Biochemist: What is the target, and where does the binder sit on it?

Structural biologist: It is a DsrE family protein from Geovibrionaceae. The binder, a nanobody, covers a site made of helices, strands and adjoining loops. Every structure and binding effect here is computed, not measured.

Biochemist: The target's sequence is: MTDQTIVVHLSSDDPYKAGKAIRFAKRSLDHAEQSVIYLSAQGVKVVQRSSGGFTIPGTETNSLDAIREFLKDGGQIYAGKDCLKIFQIQPTDIIAGCEQADPAITFKYLMAENTKMISW

The starting nanobody, our first reference, is: DVQLVESGGGSVQAGGSLRLSCAASGRTSGIFAAAWFRQAPGKEREFVVAIDLGFGGTSYADSVKGRFTISVDNAKDTVYLQMNSLKPEDTAVYYCAALATNEDTNLVSLYWGLGTQVTVSS

Backbone model:
């Protein structure tokens, strides 16, 4: 484990992109000090509880279950506050443990040493 | 690569206004967020404002809320900072920043401009 922070930016709710992002973020928990998912645009729908999630392509895993496991294992998730408002997603309809954030968070992470960011 | 060029800095008396521009060139299609930071002499670079270029979500530092407004002209790949009711404590070099995804690798890089000086006299 290194002092590295891995940030996964997900801006899509497409099951292939979102599934890949979730799996990458979960795997990063084994290799990095921090693994973070930042959700923007349609990506914020991925943590909406009432959606029921989707089956992650290539697996039998439900996306919301994978997200809950990621959080339980020490992962961090930020959902774009204005994006949640645009899609009318109430804070009470987001997976417990997700935080709301604004655009500044991604700059904060990328300005820090030992941070890498990948985007889907 | 992305190149960022700021303009519009200058000197103004307290209470005045300035509008900064940040023009992006190069591989601009991957840019998804932009920001302004500032640095006064002897201080660390501090956050001023950020914008998500997809949905226009914004975040302002408390010290500039209500006085500064960020906006975007997508046709010109340009981000603006309208600064009103300027105070001497706003004196700093203002830097444009952008986050861009390399569409071949999916890696995100942070790019900086060279900065533009803003001086506010009392």

Numbering runs sequentially along each chain, with no antibody scheme. What does the first round, L99W in CDR3, do?

Structural biologist: Leu99 rests against the target's Thr106, Phe107 and Leu110. The mutation is predicted to be very harmful. Tryptophan loses Thr106, and the binder's Ala35 and Phe37 come off Phe107, so the large ring probably pushes the surfaces apart.

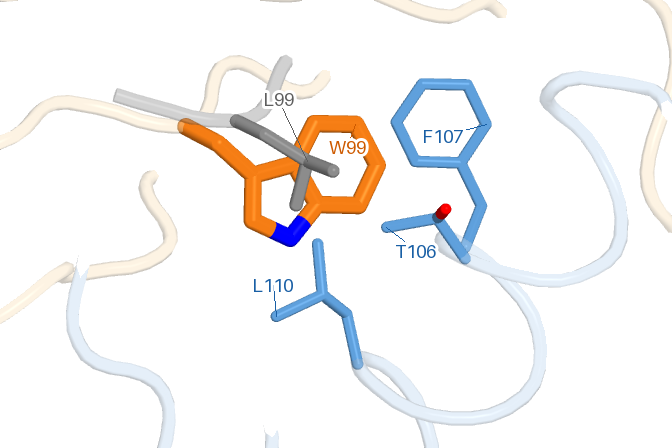
L99W beside target Thr106, Phe107 and Leu110, with the old side chain gray, the new one orange and the target's residues blue. In every panel, a dashed line is a polar contact in that particular model; only those that persist from model to model count as bonds in the text.

Biochemist: What about D52E in CDR2?

Structural biologist: Asp52 touches the target's Pro103. Glutamate ranks higher and becomes the reference. It keeps that contact and adds hydrogen bonds to the target's Tyr38 and Ser40. The extra methylene likely brings the carboxylate within reach of their hydroxyls.

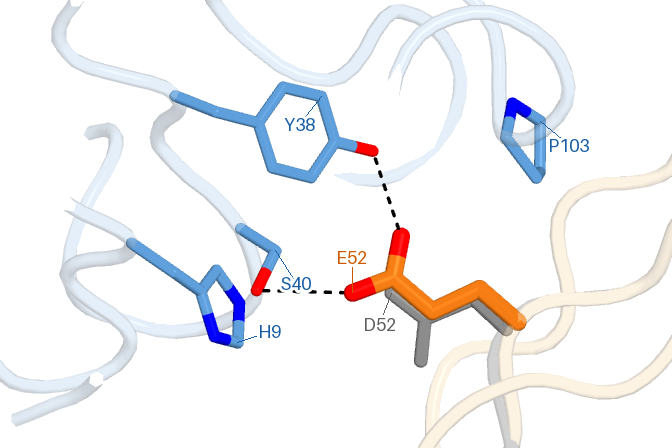
D52E with target Tyr38, Ser40 and Pro103.

Biochemist: And S59P, in the same loop?

Structural biologist: Ser59 hydrogen-bonds to the target's Asp102. The change is predicted to be harmless but no gain, so serine stays. Proline gives up the bond and lies against Asp102 and Pro103, perhaps an even trade.

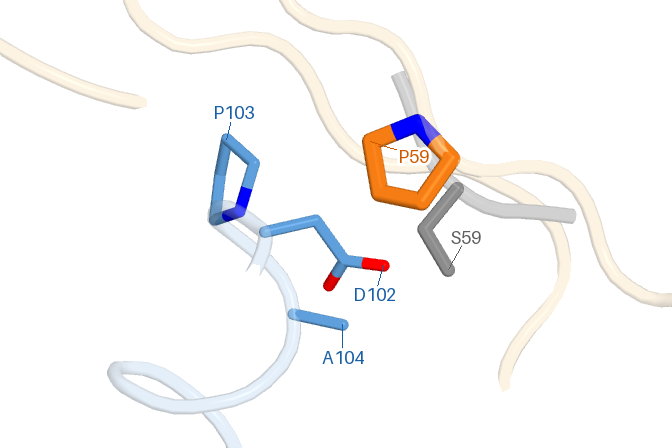
S59P with target Asp102, Pro103 and Ala104.

Biochemist: How do A33S and D104V fare together?

Structural biologist: Ala33 in CDR1 meets the target's Phe107, while Asp104 in CDR3 has no lasting contact. The pair is predicted to be helpful, and both mutations join the reference. Ser33 still meets Phe107 and Val104 stays clear of the target, so the contacts neither explain the gain nor show which mutation supplies it.

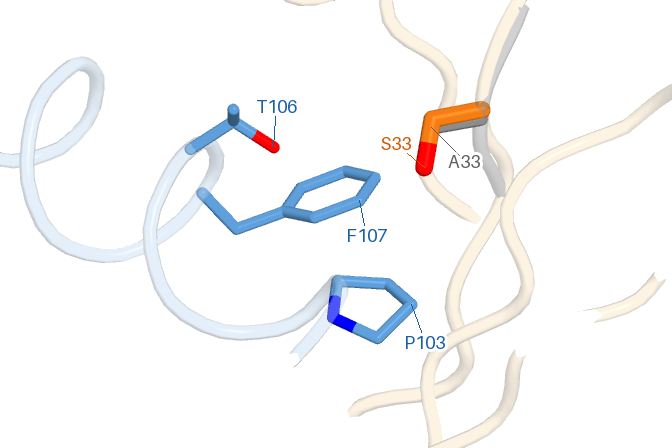
A33S with target Pro103, Thr106 and Phe107.

Biochemist: What happens with A35V and A97Y?

Structural biologist: Both alanines, in CDR1 and CDR3, lie against the target's Phe107. This design ranks far lower. Val35 keeps the contact, but Tyr97 makes no stable one, and the binder's Leu99 loses the target's Thr106. There may be too little room around Phe107 for this added bulk.

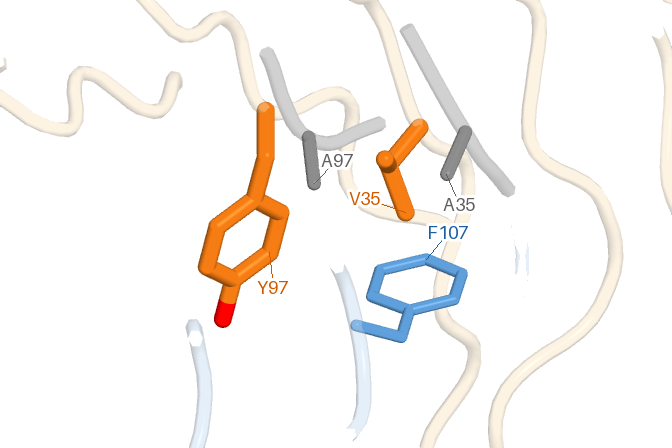
A35V and A97Y around target Phe107.

Biochemist: Then N106H, in CDR3?

Structural biologist: Asn106 pairs its backbone with the target's Ser119 and makes a further hydrogen bond to that residue's main chain. The ranking hardly moves, and asparagine stays. Histidine preserves the bonding and touches the target's Trp120. Backbone pairing, which depends little on the side chain, may be what matters here.

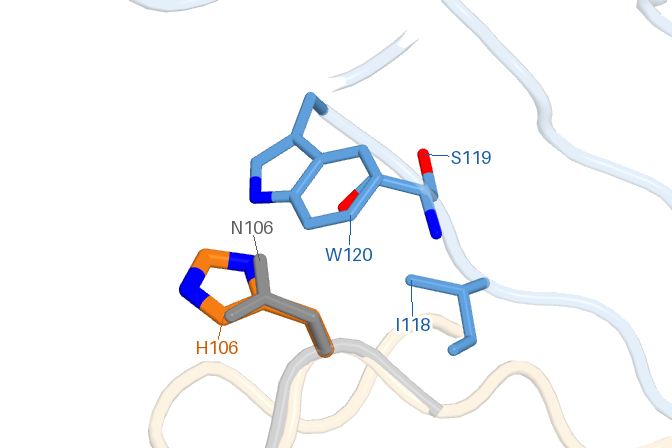
N106H with target Ile118, Ser119 and Trp120.

Biochemist: What comes of G54K with G57P in CDR2?

Structural biologist: Gly54 has no steady partner, and Gly57 only grazes the target's Asp82 and Pro103. The double mutant ranks higher and is the new reference. Lys54 lies on the target's Ala41 and hydrogen-bonds to its Gln42, while Pro57 settles against Asp82 and Pro103. The binder's Phe55 also gains Gln42, though Glu52 loses its bond to Ser40. New contacts and a stiffer loop could both contribute, and neither mutation can be credited alone.

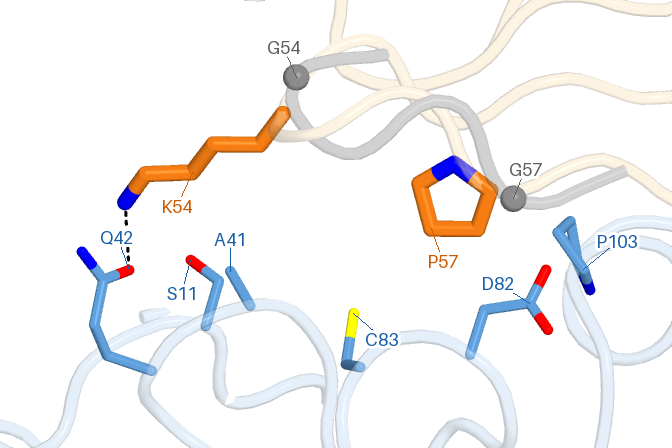
G54K and G57P with target Ala41, Gln42, Asp82 and Pro103.

Biochemist: And A35V combined with V108F?

Structural biologist: Ala35 touches the target's Phe107. Val108 in CDR3 nestles among the target's Leu110, Met117, Ile118 and Ser119, pairing backbones with Met117. The combination is predicted to be very harmful. No reliable binding pose emerges, so there are no new contacts to read. Crowding is plausible at either position.

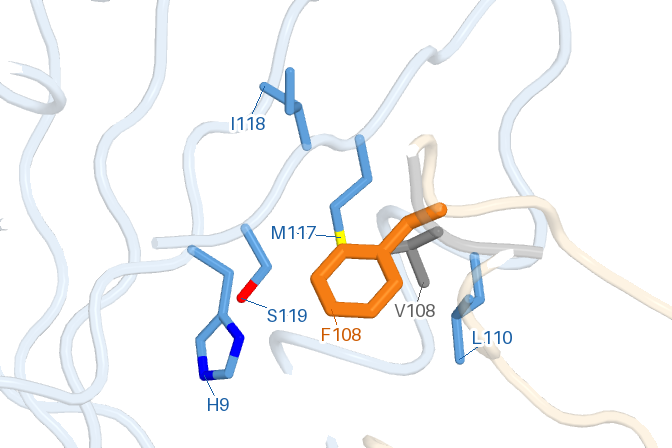
V108F with target Leu110, Met117, Ile118 and Ser119.

Biochemist: What about S33T and E52Q?

Structural biologist: Ser33 sits on the target's Phe107, and Glu52 hydrogen-bonds to its Tyr38 and touches Pro103. This round ranks much lower. Thr33 keeps Phe107, but Gln52 only brushes Tyr38, Ser40 and Pro103. A neutral amide may be a poorer acceptor for the tyrosine hydroxyl, although threonine's extra methyl could also be responsible.

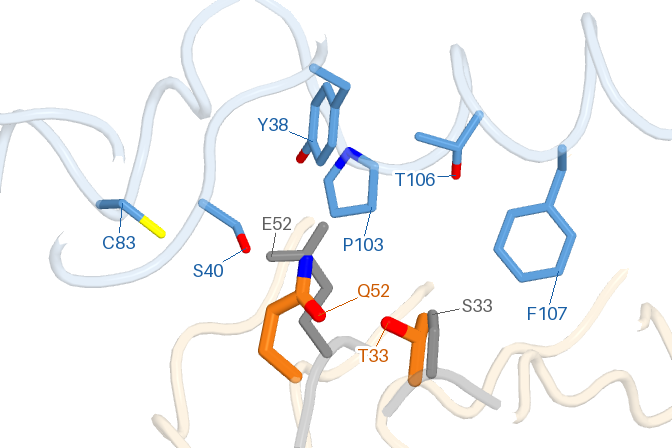
S33T and E52Q with target Tyr38, Ser40, Pro103 and Phe107.

Biochemist: How does P57L with S59A compare?

Structural biologist: Pro57 contacts the target's Asp82 and Pro103, and Ser59 bonds to its Asp102. The pair is predicted to be harmless, without displacing the reference. Leu57 touches Asp82, Cys83 and Ile86, and Ala59 meets Asp102 with no hydrogen bond. As with S59P, that bond looks dispensable.

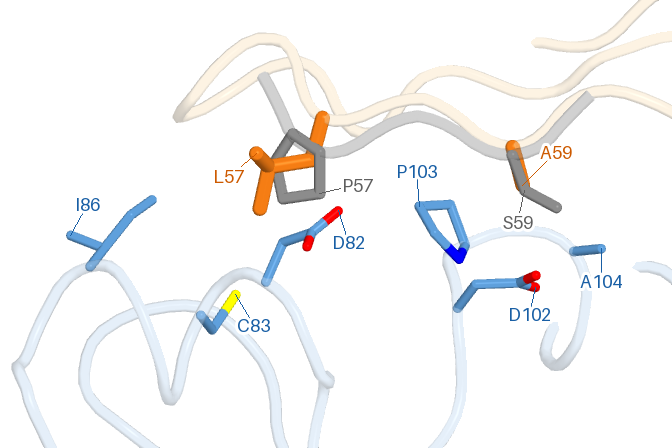
P57L and S59A with target Asp82, Cys83, Ile86 and Asp102.

Biochemist: And A50F with F55D, also in CDR2?

Structural biologist: Ala50 faces the target's Pro103 and Phe107, while Phe55 covers its Ala41, Gln42, Ile86 and Phe87. The design falls far below the reference. Phe50 retains alanine's partners, but Asp55 merely skims Ile86, and the binder's Glu52 loses Tyr38. A short, charged side chain probably suits that largely hydrophobic patch poorly, and the ring at 50 may crowd its neighbours.

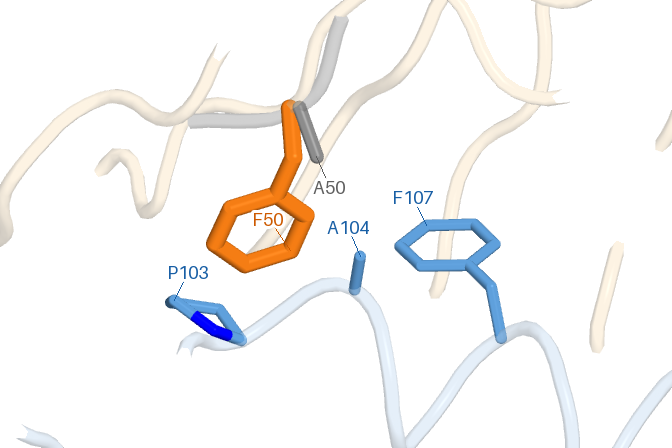
A50F with target Pro103, Ala104 and Phe107.

Biochemist: What do T58L and A97V do?

Structural biologist: Thr58 in CDR2 is only lightly in touch with the target's Asp82 and Pro103, and Ala97 meets its Phe107. Together they are predicted to be strongly harmful. Leu58 contacts Pro103 and Val97 keeps Phe107, but the binder's Ser33 and Ala50 both lose Phe107. Either enlargement might shift how the nanobody sits.

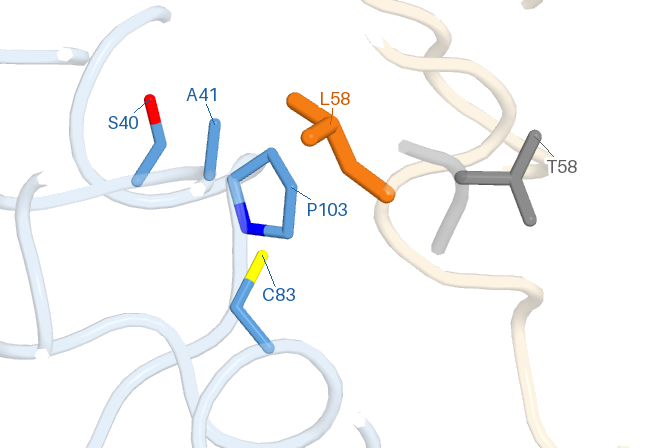
T58L with target Ser40, Ala41, Cys83 and Pro103, the old binder laid onto the new pose.

Biochemist: And T58I with T105V?

Structural biologist: Thr58 has those same light contacts, and Thr105 in CDR3 has no persistent one. The pair ranks lower. Ile58 still just grazes Asp82 and Pro103, Val105 brushes the target's Ile118, and the binder's Thr101 loses the target's Ser119. Two hydroxyls seem to be given up for little hydrophobic burial.

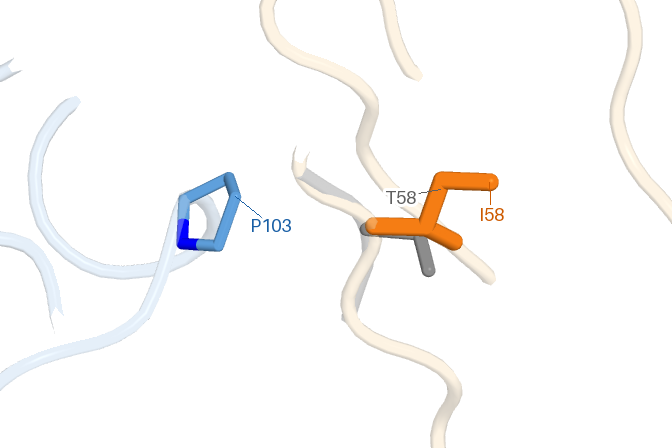
T58I beside target Pro103.

Biochemist: What about A34R and N106K?

Structural biologist: Ala34 in CDR1 scarcely reaches the target's Phe107, while Asn106 bonds to its Ser119 and touches Trp120. The result is about level, and the reference stands. Arg34 remains marginal. Lys106 loses the additional hydrogen bond but keeps Trp120 and the backbone pairing, which again appears to suffice.

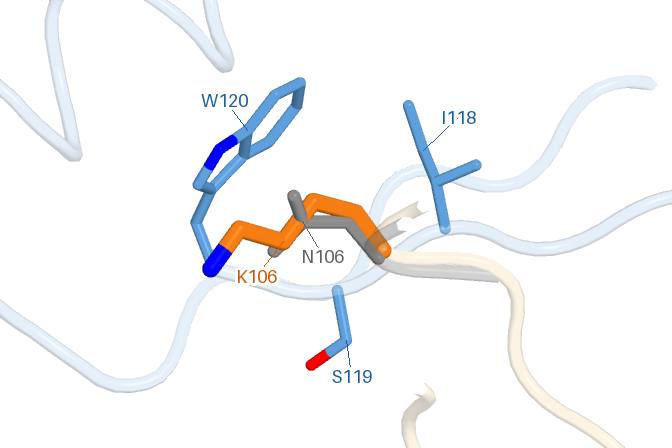
N106K with target Ile118, Ser119 and Trp120.

Biochemist: How does L107V fare in CDR3?

Structural biologist: Leu107 skims the target's Met117 and Ile118. The mutation is predicted to be neutral and is not kept. Valine sits more closely on Ile118, but this peripheral contact apparently adds little.

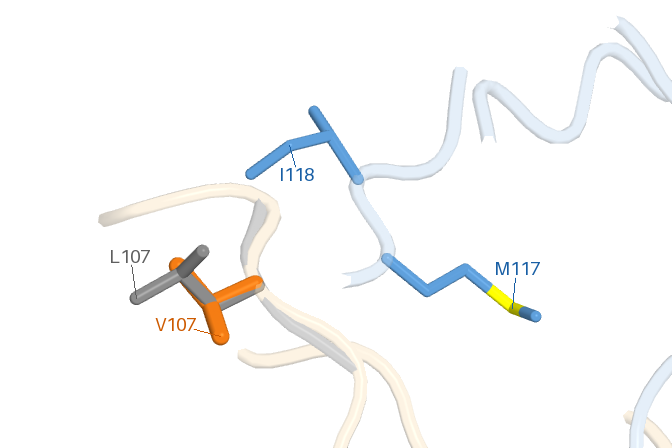
L107V with target Met117 and Ile118.

Biochemist: And L99V with N106S?

Structural biologist: Leu99 now touches the target's Thr106 and Phe107, and the binder's Asn106 holds Ser119 and Trp120. This design ranks alongside the reference, which stays. Val99 contacts the target's Thr106, Phe107 and Leu110, while Ser106 keeps the backbone pairing and hydrogen-bonds to Trp120. A compact aliphatic residue seems to fit at 99 where tryptophan does not.

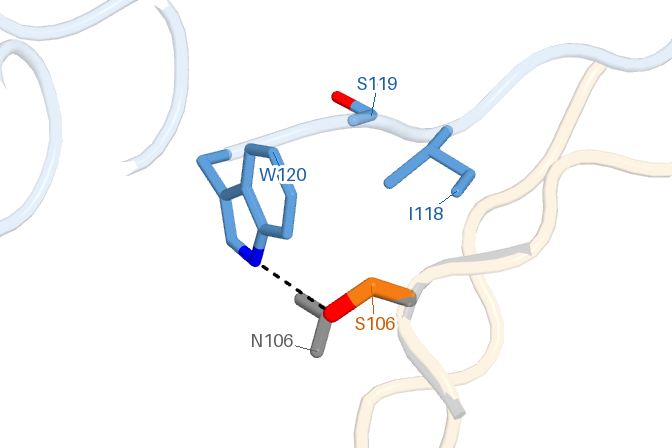
N106S with target Ile118, Ser119 and Trp120.

Biochemist: What does L110Y do in CDR3?

Structural biologist: The binder's Leu110 lies against the target's Phe107 and Leu110. Tyrosine is predicted to be harmful. It keeps the target's leucine but loses Phe107, and the binder's Val108 slips off that leucine. The longer, flat ring probably fits this hydrophobic cluster less well.

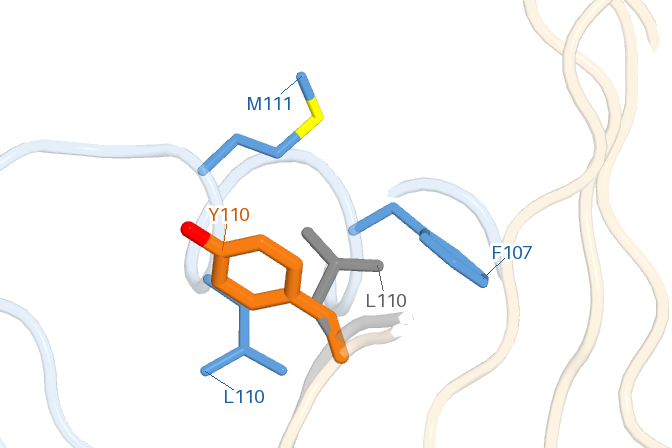
L110Y with target Phe107, Leu110 and Met111.

Biochemist: Which design comes out best overall?

Structural biologist: The one from round seven, carrying A33S, D52E, G54K, G57P and D104V. It ranks far higher than the start, with a confidently predicted interface.

Its sequence is: DVQLVESGGGSVQAGGSLRLSCAASGRTSGIFSAAWFRQAPGKEREFVVAIELKFGPTSYADSVKGRFTISVDNAKDTVYLQMNSLKPEDTAVYYCAALATNEVTNLVSLYWGLGTQVTVSS

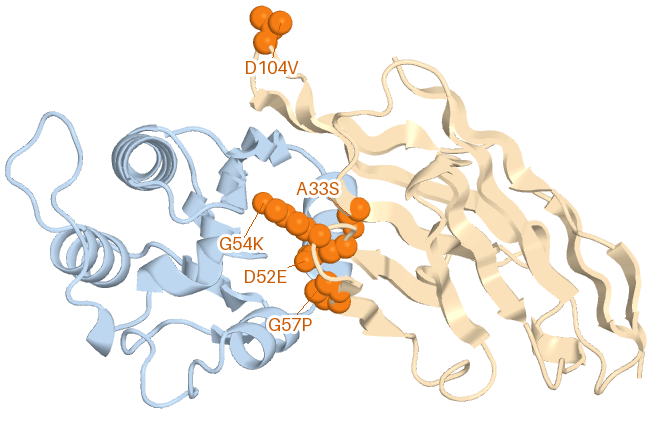
The whole final complex, with the target pale blue, the binder pale orange and side chains that differ from the start as orange spheres.

Biochemist: So what does this target want from a binder?

Structural biologist: The predictions favor a close fit around the target's Phe107. That means small side chains at binder positions 33, 35, 50 and 97, leucine or valine at 99, and leucine at 110. Framework residues Phe37, Phe47 and Trp112 complete this hydrophobic face, though none is varied here.

In CDR2 they favor glutamate at 52, reaching the target's Tyr38, and phenylalanine at 55, over its Ile86 and Phe87. Lys54 with Pro57 helps as a pair, as does Ser33 with Val104. CDR3 should keep its backbone pairing with the target's Met117 and Ser119, with valine at 108, while binder positions 59, 106 and 107 tolerate changes.

The main thing to avoid is extra bulk around the target's Phe107. Designs with a charge at 55, glutamine at 52, a ring at 108 or a hydrophobic replacement for Thr58 also rank lower, although each carries a second mutation that may share the blame.